# Minibinder mutations against a MerR family transcriptional regulator from Chitinophaga

Target sequence: MENNDKITVEQCSQYYNIATSFLFDLDDHGLIVLTHEENTAYLDYGQLPLLEKYMRLHYDLLINMEGLEAISHLLKRVQLLHATIRHLGGEIPGY

Starting binder: SDVEEELELIEKAQRKFLKNVESRLEQAEEYLKKANEAEEDEDEDGEVKKEAKKKLRKLIEEIRKDFERFIKEVEKIIKRIKKKS

All structures and binding effects described here are computed predictions that experiments would have to confirm.

## The middle of the binder's two helices

Trial 1 puts lysine in place of Leu25 and glutamine in place of Leu56 in the starting binder, which has no reliable modelled position on the target. The variant is inferior by the score. It too lacks a dependable placement, so contacts offer no explanation.

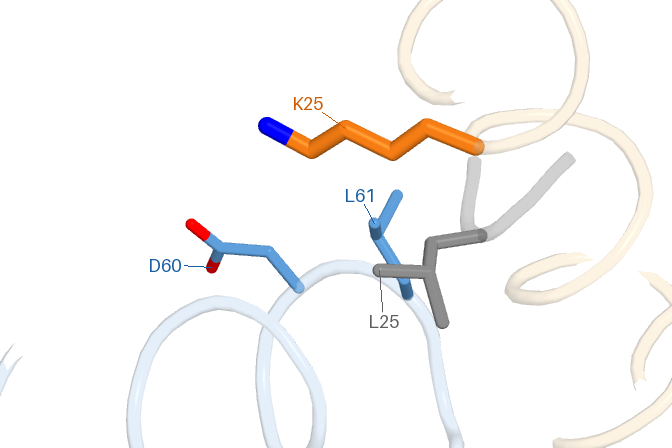
Lysine in place of binder Leu25 near target Asp60 and Leu61, with the old binder overlaid on the new pose (old side chain gray, new one orange, target residues blue). Only one of the repeated predictions is pictured each time, with dashes for its possible hydrogen bonds; the text goes by what most predictions agree on, which may be fewer bonds.

Trial 2 places glutamate at Arg64 of the same unplaced binder. The mutation is expected to help, and this variant becomes the parent sequence. The binder now settles on the target, although Glu64 makes no lasting contact. The charge reversal may act indirectly.

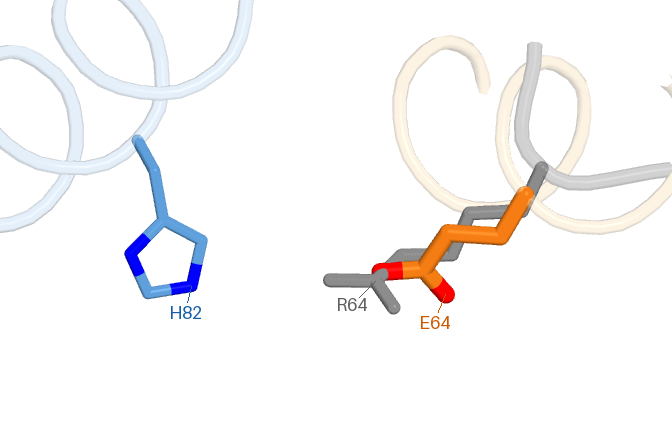
Glutamate in place of binder Arg64, with target His82.

Trial 3 introduces aspartate for Leu25, isoleucine for Glu29 and lysine for Glu61. Leu25 lies against target Leu74 and Arg77, Glu29 forms a salt bridge with that arginine, and Glu61 has no stable partner. The result is far superior by the score, and all three mutations are carried forward. Asp25 takes over the salt bridge and hydrogen-bonds to target His73, while Ile29 and Lys61 make no consistent contact. Binder Phe17 also gains target Ile71 and Leu74. A short acidic side chain plausibly suits the histidine and arginine, though its contribution is not isolated.

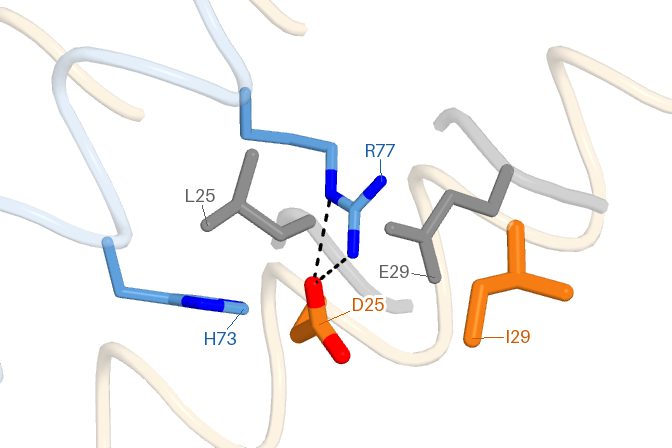
Aspartate and isoleucine in place of binder Leu25 and Glu29, with target His73 and Arg77 and the old binder overlaid on the new pose.

## Along the target's long helix

Trial 4 has histidine in place of Phe17, proline in place of Leu32 and glutamine in place of Leu56. Phe17 covers target Ala70, Ile71 and Leu74; Leu32 meets target Leu80, Leu81 and Thr84; and Leu56 meets target Thr84 and Ile85. The combination is expected to hurt badly. The binder moves to another pose, with His17 grazing target Tyr95, Pro32 grazing target Leu62, and Gln56 hydrogen-bonded to target Asn64. Lost hydrophobic packing and a helix-disrupting proline are both likely causes.

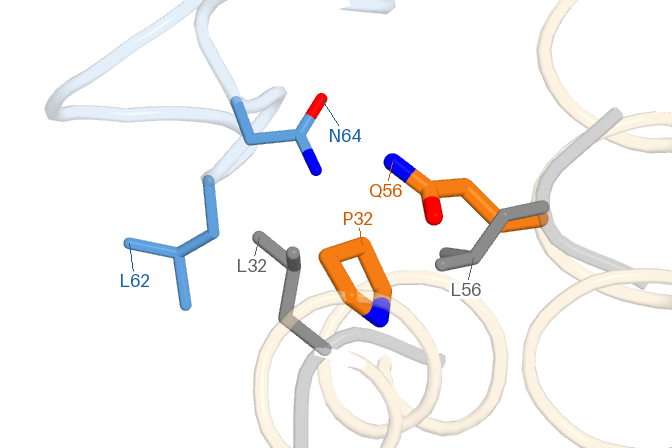
Glutamine and proline in place of binder Leu56 and Leu32, with target Leu62 and Asn64 and the old binder overlaid on the new pose.

Trial 5 substitutes glutamine for Asp25, the partner of target His73 and Arg77, and leucine for Ile78, which rests on target Leu61 and Leu62. By the score, it is far inferior. Leu78 keeps both neighbours, but Gln25 merely lies against the arginine, without the salt bridge or hydrogen bond. The missing negative charge is the likelier cause.

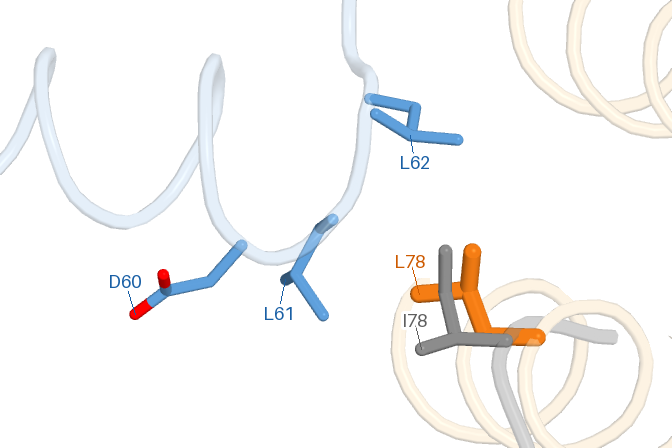
Leucine in place of binder Ile78, with target Asp60, Leu61 and Leu62.

Trial 6 tests only alanine in place of Leu56, which contacts target Thr84 and Ile85. This is expected to hurt greatly. Ala56 reaches just the isoleucine, and binder Leu32 loses target Leu81. A methyl group appears too small to fill this space.

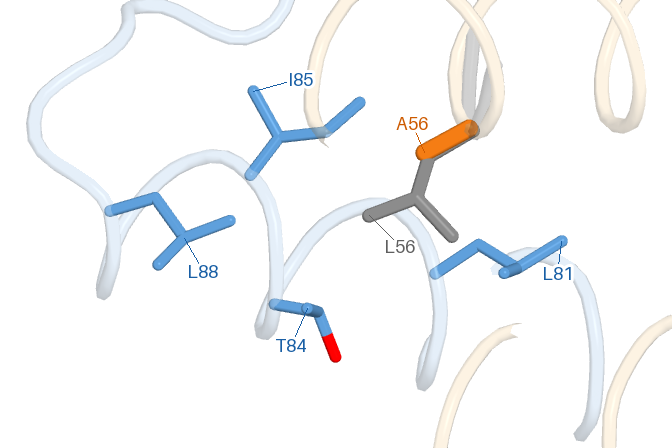
Alanine in place of binder Leu56, with target Leu81, Thr84, Ile85 and Leu88.

Trial 7 puts tyrosine at Phe17, tryptophan at Ala28 and phenylalanine at Val74. In the parent sequence, Phe17 sits on the target's Ala70, Ile71 and Leu74 patch, Ala28 on target Arg77, and Val74 on target Leu61. The variant proves far inferior by the score and cannot be placed reliably. All three side chains grow, so crowding is a reasonable inference.

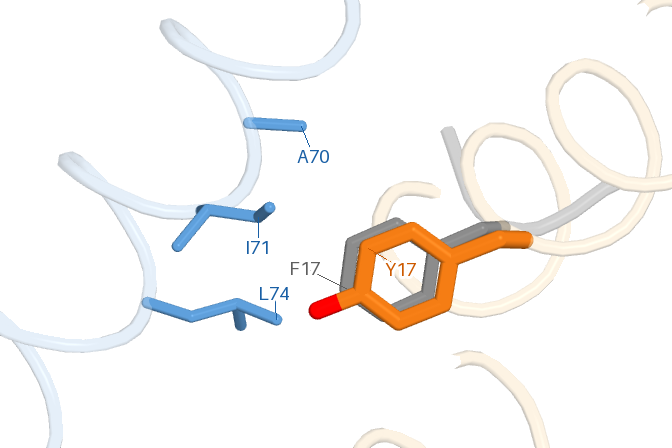
Tyrosine in place of binder Phe17, with target Ala70, Ile71 and Leu74.

Trial 8 uses valine for Leu32, alanine for Lys49 and isoleucine for Phe70. The old residues touch the target at Leu80, Leu81 and Thr84, at Leu88, and at Ile63, respectively. Together the mutations are expected to hurt. Val32 no longer reaches Leu81, Ala49 only brushes Leu88, and Ile70 has no steady partner. The smaller side chains probably leave the surface less well covered.

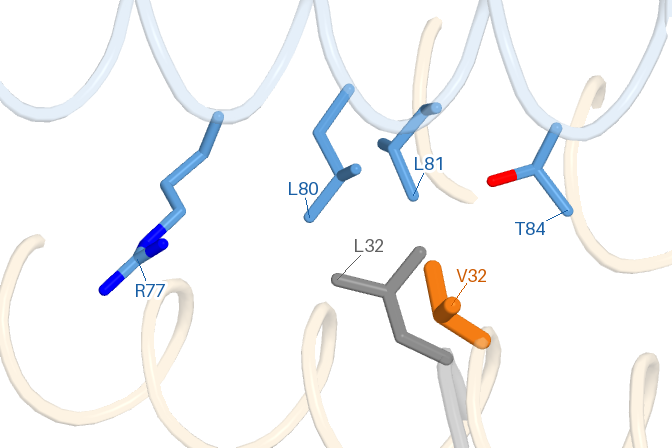
Valine in place of binder Leu32, with target Arg77, Leu80, Leu81 and Thr84.

Trial 9 places asparagine at both Gln14 and Leu32, and arginine at Glu39. Gln14 touches target Ile63 and hydrogen-bonds to the backbone of target Asn64, Leu32 covers the target's Leu80 and Leu81 patch, and Glu39 hydrogen-bonds to target His87. The score marks this variant as inferior. Asn14 bonds instead to the backbone of target Leu61 and Leu62, Asn32 adds a bond to target Thr84, and Arg39 lies on target His87 and Leu88 without one. Binder Asp25 also loses its bond to target His73. The new bonds apparently fail to offset these losses and a polar group set against leucines.

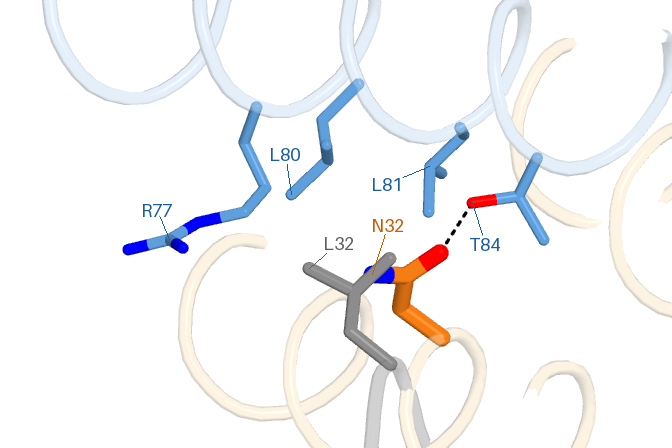
Asparagine in place of binder Leu32, with target Arg77, Leu80, Leu81 and Thr84.

## The target's C-terminal region

Trial 10 brings valine to Lys53 and Ile60, and lysine to Glu75. Lys53 lies along target Ile85 and Leu88 and bonds to the backbone of target Gly89. Ile60 touches target Leu81 and His82, while Glu75 skims target Leu61. The score is essentially unchanged, and the parent sequence stays. Val53 contacts target Leu88 and Tyr95, Val60 keeps only Leu81, and Lys75 remains peripheral. New contacts from binder Lys49 to target Glu91 and Ile92 may balance the losses.

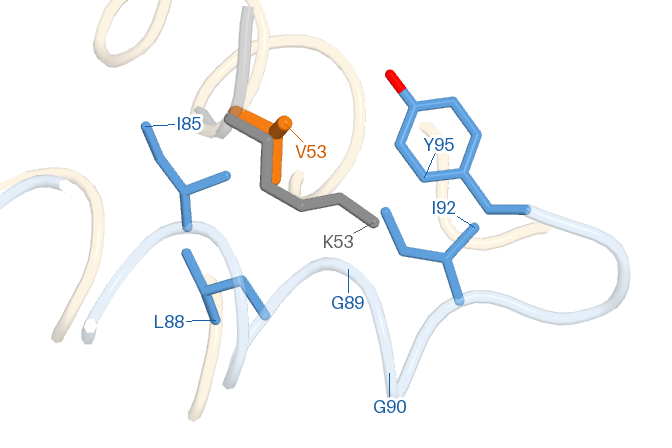
Valine in place of binder Lys53, with target Ile85, Leu88, Gly89, Gly90, Ile92 and Tyr95.

Trial 11 has lysine in place of Ala35 and arginine in place of Ala52. Both alanines lightly touch target Leu88, and Ala35 also grazes target Thr84. The pair is expected to hurt severely. The new side chains press more fully on those residues, but binder Glu39 loses its packing on target His87, and binder Lys49 leaves Leu88. Long, charged groups may crowd this spot and displace their neighbours.

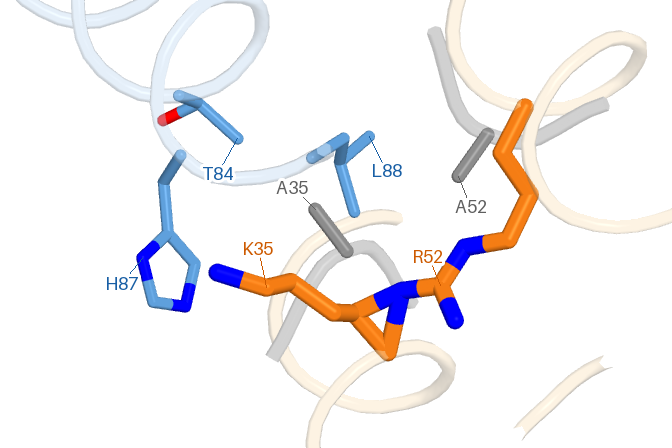
Lysine and arginine in place of binder Ala35 and Ala52, with target Thr84, His87 and Leu88.

## The face of the binder's second helix

Trial 12 puts leucine in place of binder Ile63, which meets target Leu74 and Val78, and isoleucine in place of Phe70, which meets the target's own Ile63. The outcome is far inferior by the score, with no trustworthy pose. Ile70 still allows a pose in trial 8, so suspicion falls on the different branching of Leu63, alone or in combination.

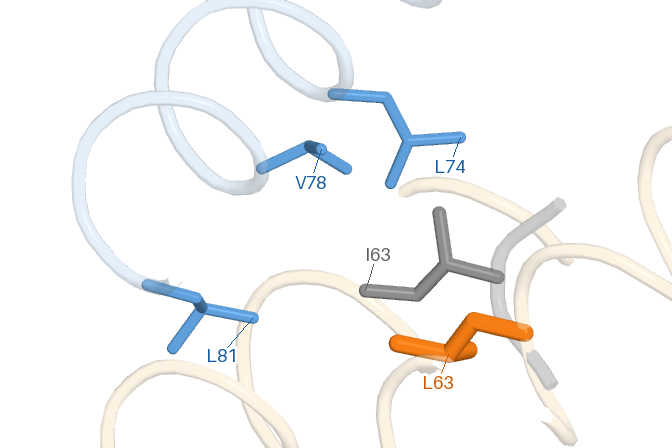
Leucine in place of binder Ile63, with target Leu74, Val78 and Leu81 and the variant overlaid on the parent's pose.

Trial 13 exchanges Arg57, beside target Ile85, for histidine, and Leu59, beside target Leu81, for phenylalanine. Little effect is expected, and neither mutation is kept. Both rings retain the old partners, suggesting that these positions have room for different shapes.

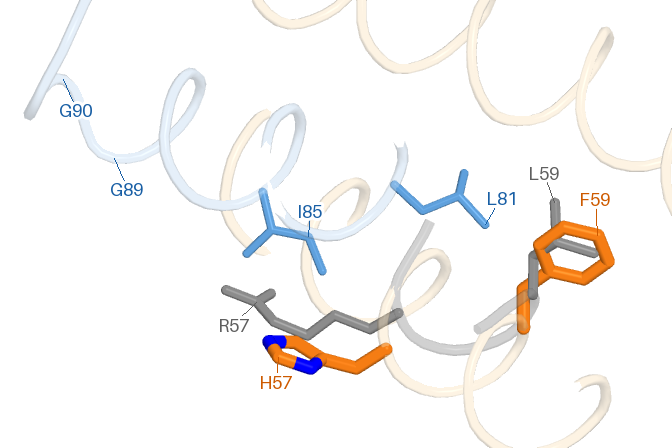
Histidine and phenylalanine in place of binder Arg57 and Leu59, with target Leu81, Ile85, Gly89 and Gly90.

## Around the target's Leu62–Asn64 loop

Trial 14 introduces isoleucine for Leu18, which touches target Glu66 and Ala70, and valine for Ile78, which touches target Leu61 and Leu62. This variant is superior by the score and becomes the parent sequence. Ile18 retains only Glu66 and Val78 only Leu61, so the contacts do not explain the gain.

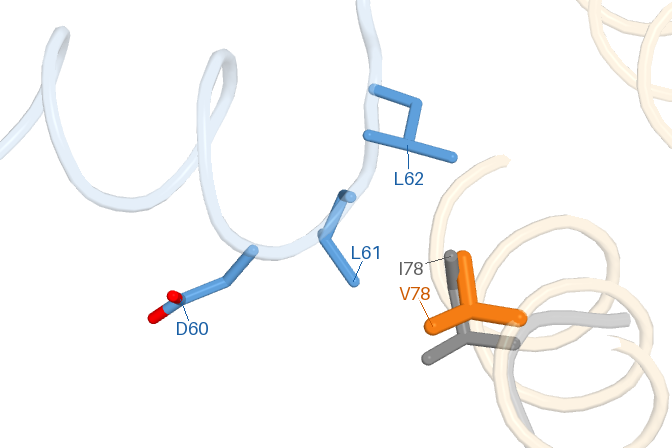
Valine in place of binder Ile78, with target Asp60, Leu61 and Leu62.

Trial 15 places tryptophan at Gln14, isoleucine at Ala52 and valine at Lys53. Gln14 hydrogen-bonds to target Asn64, including its backbone, and touches target Gly67. Ala52 grazes target Leu88, and Lys53 lies on target Ile85 and Leu88. The set is expected to hurt substantially. Trp14 rests on target Ile63, Glu66 and Gly67 without hydrogen bonds, and binder Phe17 loses target Ala70 and Ile71. Ile52 has no stable contact, and Val53 keeps only Leu88. Because Val53 is tolerated in trial 10, the bulky tryptophan is a likelier cause, though Ile52 may contribute.

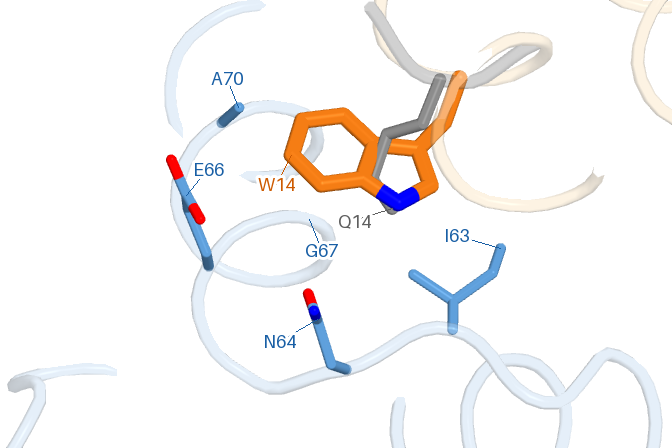
Tryptophan in place of binder Gln14, with target Ile63, Asn64, Glu66, Gly67 and Ala70 and the old binder overlaid on the new pose.

Trial 16 tries serine in place of Ala28, next to target Arg77, and tyrosine in place of Phe70, next to target Ile63. By the score it is comparable to the parent sequence, which is retained. Both contacts persist and Tyr70 adds target Ile71, while binder Gln14 loses its backbone bond to target Asn64. The added hydroxyls seem to fit without a net benefit.

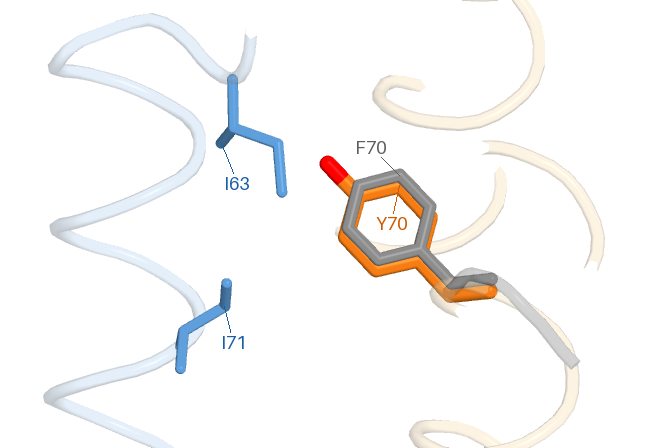
Tyrosine in place of binder Phe70, with target Ile63 and Ile71.

## The resulting interface

The best design comes from trial 14 and is far superior to the start by the score, with a confidently predicted interface. It carries Ile18, Asp25, Ile29, Lys61, Glu64 and Val78.

Final binder: SDVEEELELIEKAQRKFIKNVESRDEQAIEYLKKANEAEEDEDEDGEVKKEAKKKLRKLIKEIEKDFERFIKEVEKIVKRIKKKS

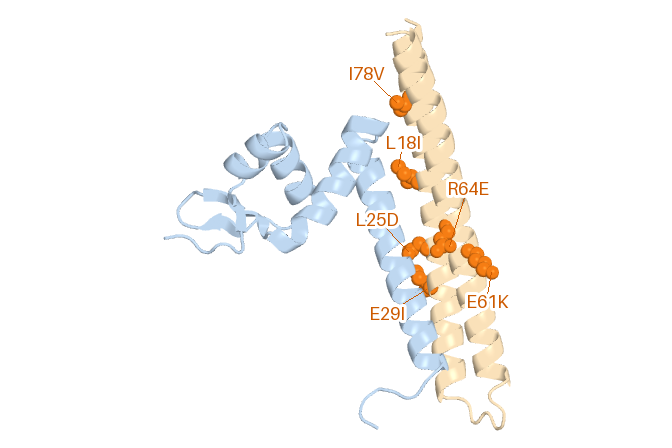
The final complex, with the target pale blue, the binder pale orange and side chains that differ from the start as orange spheres.

The predictions favor two binder helices that cover the target's hydrophobic stripe from Leu61 to Leu88. The clearest requirement is a full-sized hydrophobic residue at binder position 56, with leucine far preferable to alanine. Grouped mutations also support keeping binder Phe17 on target Ile71 and Leu74, Leu32 on target Leu80 and Leu81, and Ile63 on target Leu74 and Val78. An aromatic ring suits binder position 70.

Along the edge, the favored polar residues are binder Asp25 for target His73 and Arg77, Gln14 for target Asn64, and Glu39 for target His87. Glutamate is preferred to arginine at binder position 64 despite making no steady contact, and Ile18 and Val78 are favored as a pair.

The predictions argue against bulky side chains at binder positions 14, 28, 35, 52 and 74, proline within a helix, loss of the charge at position 25, and small or polar replacements for the central leucines.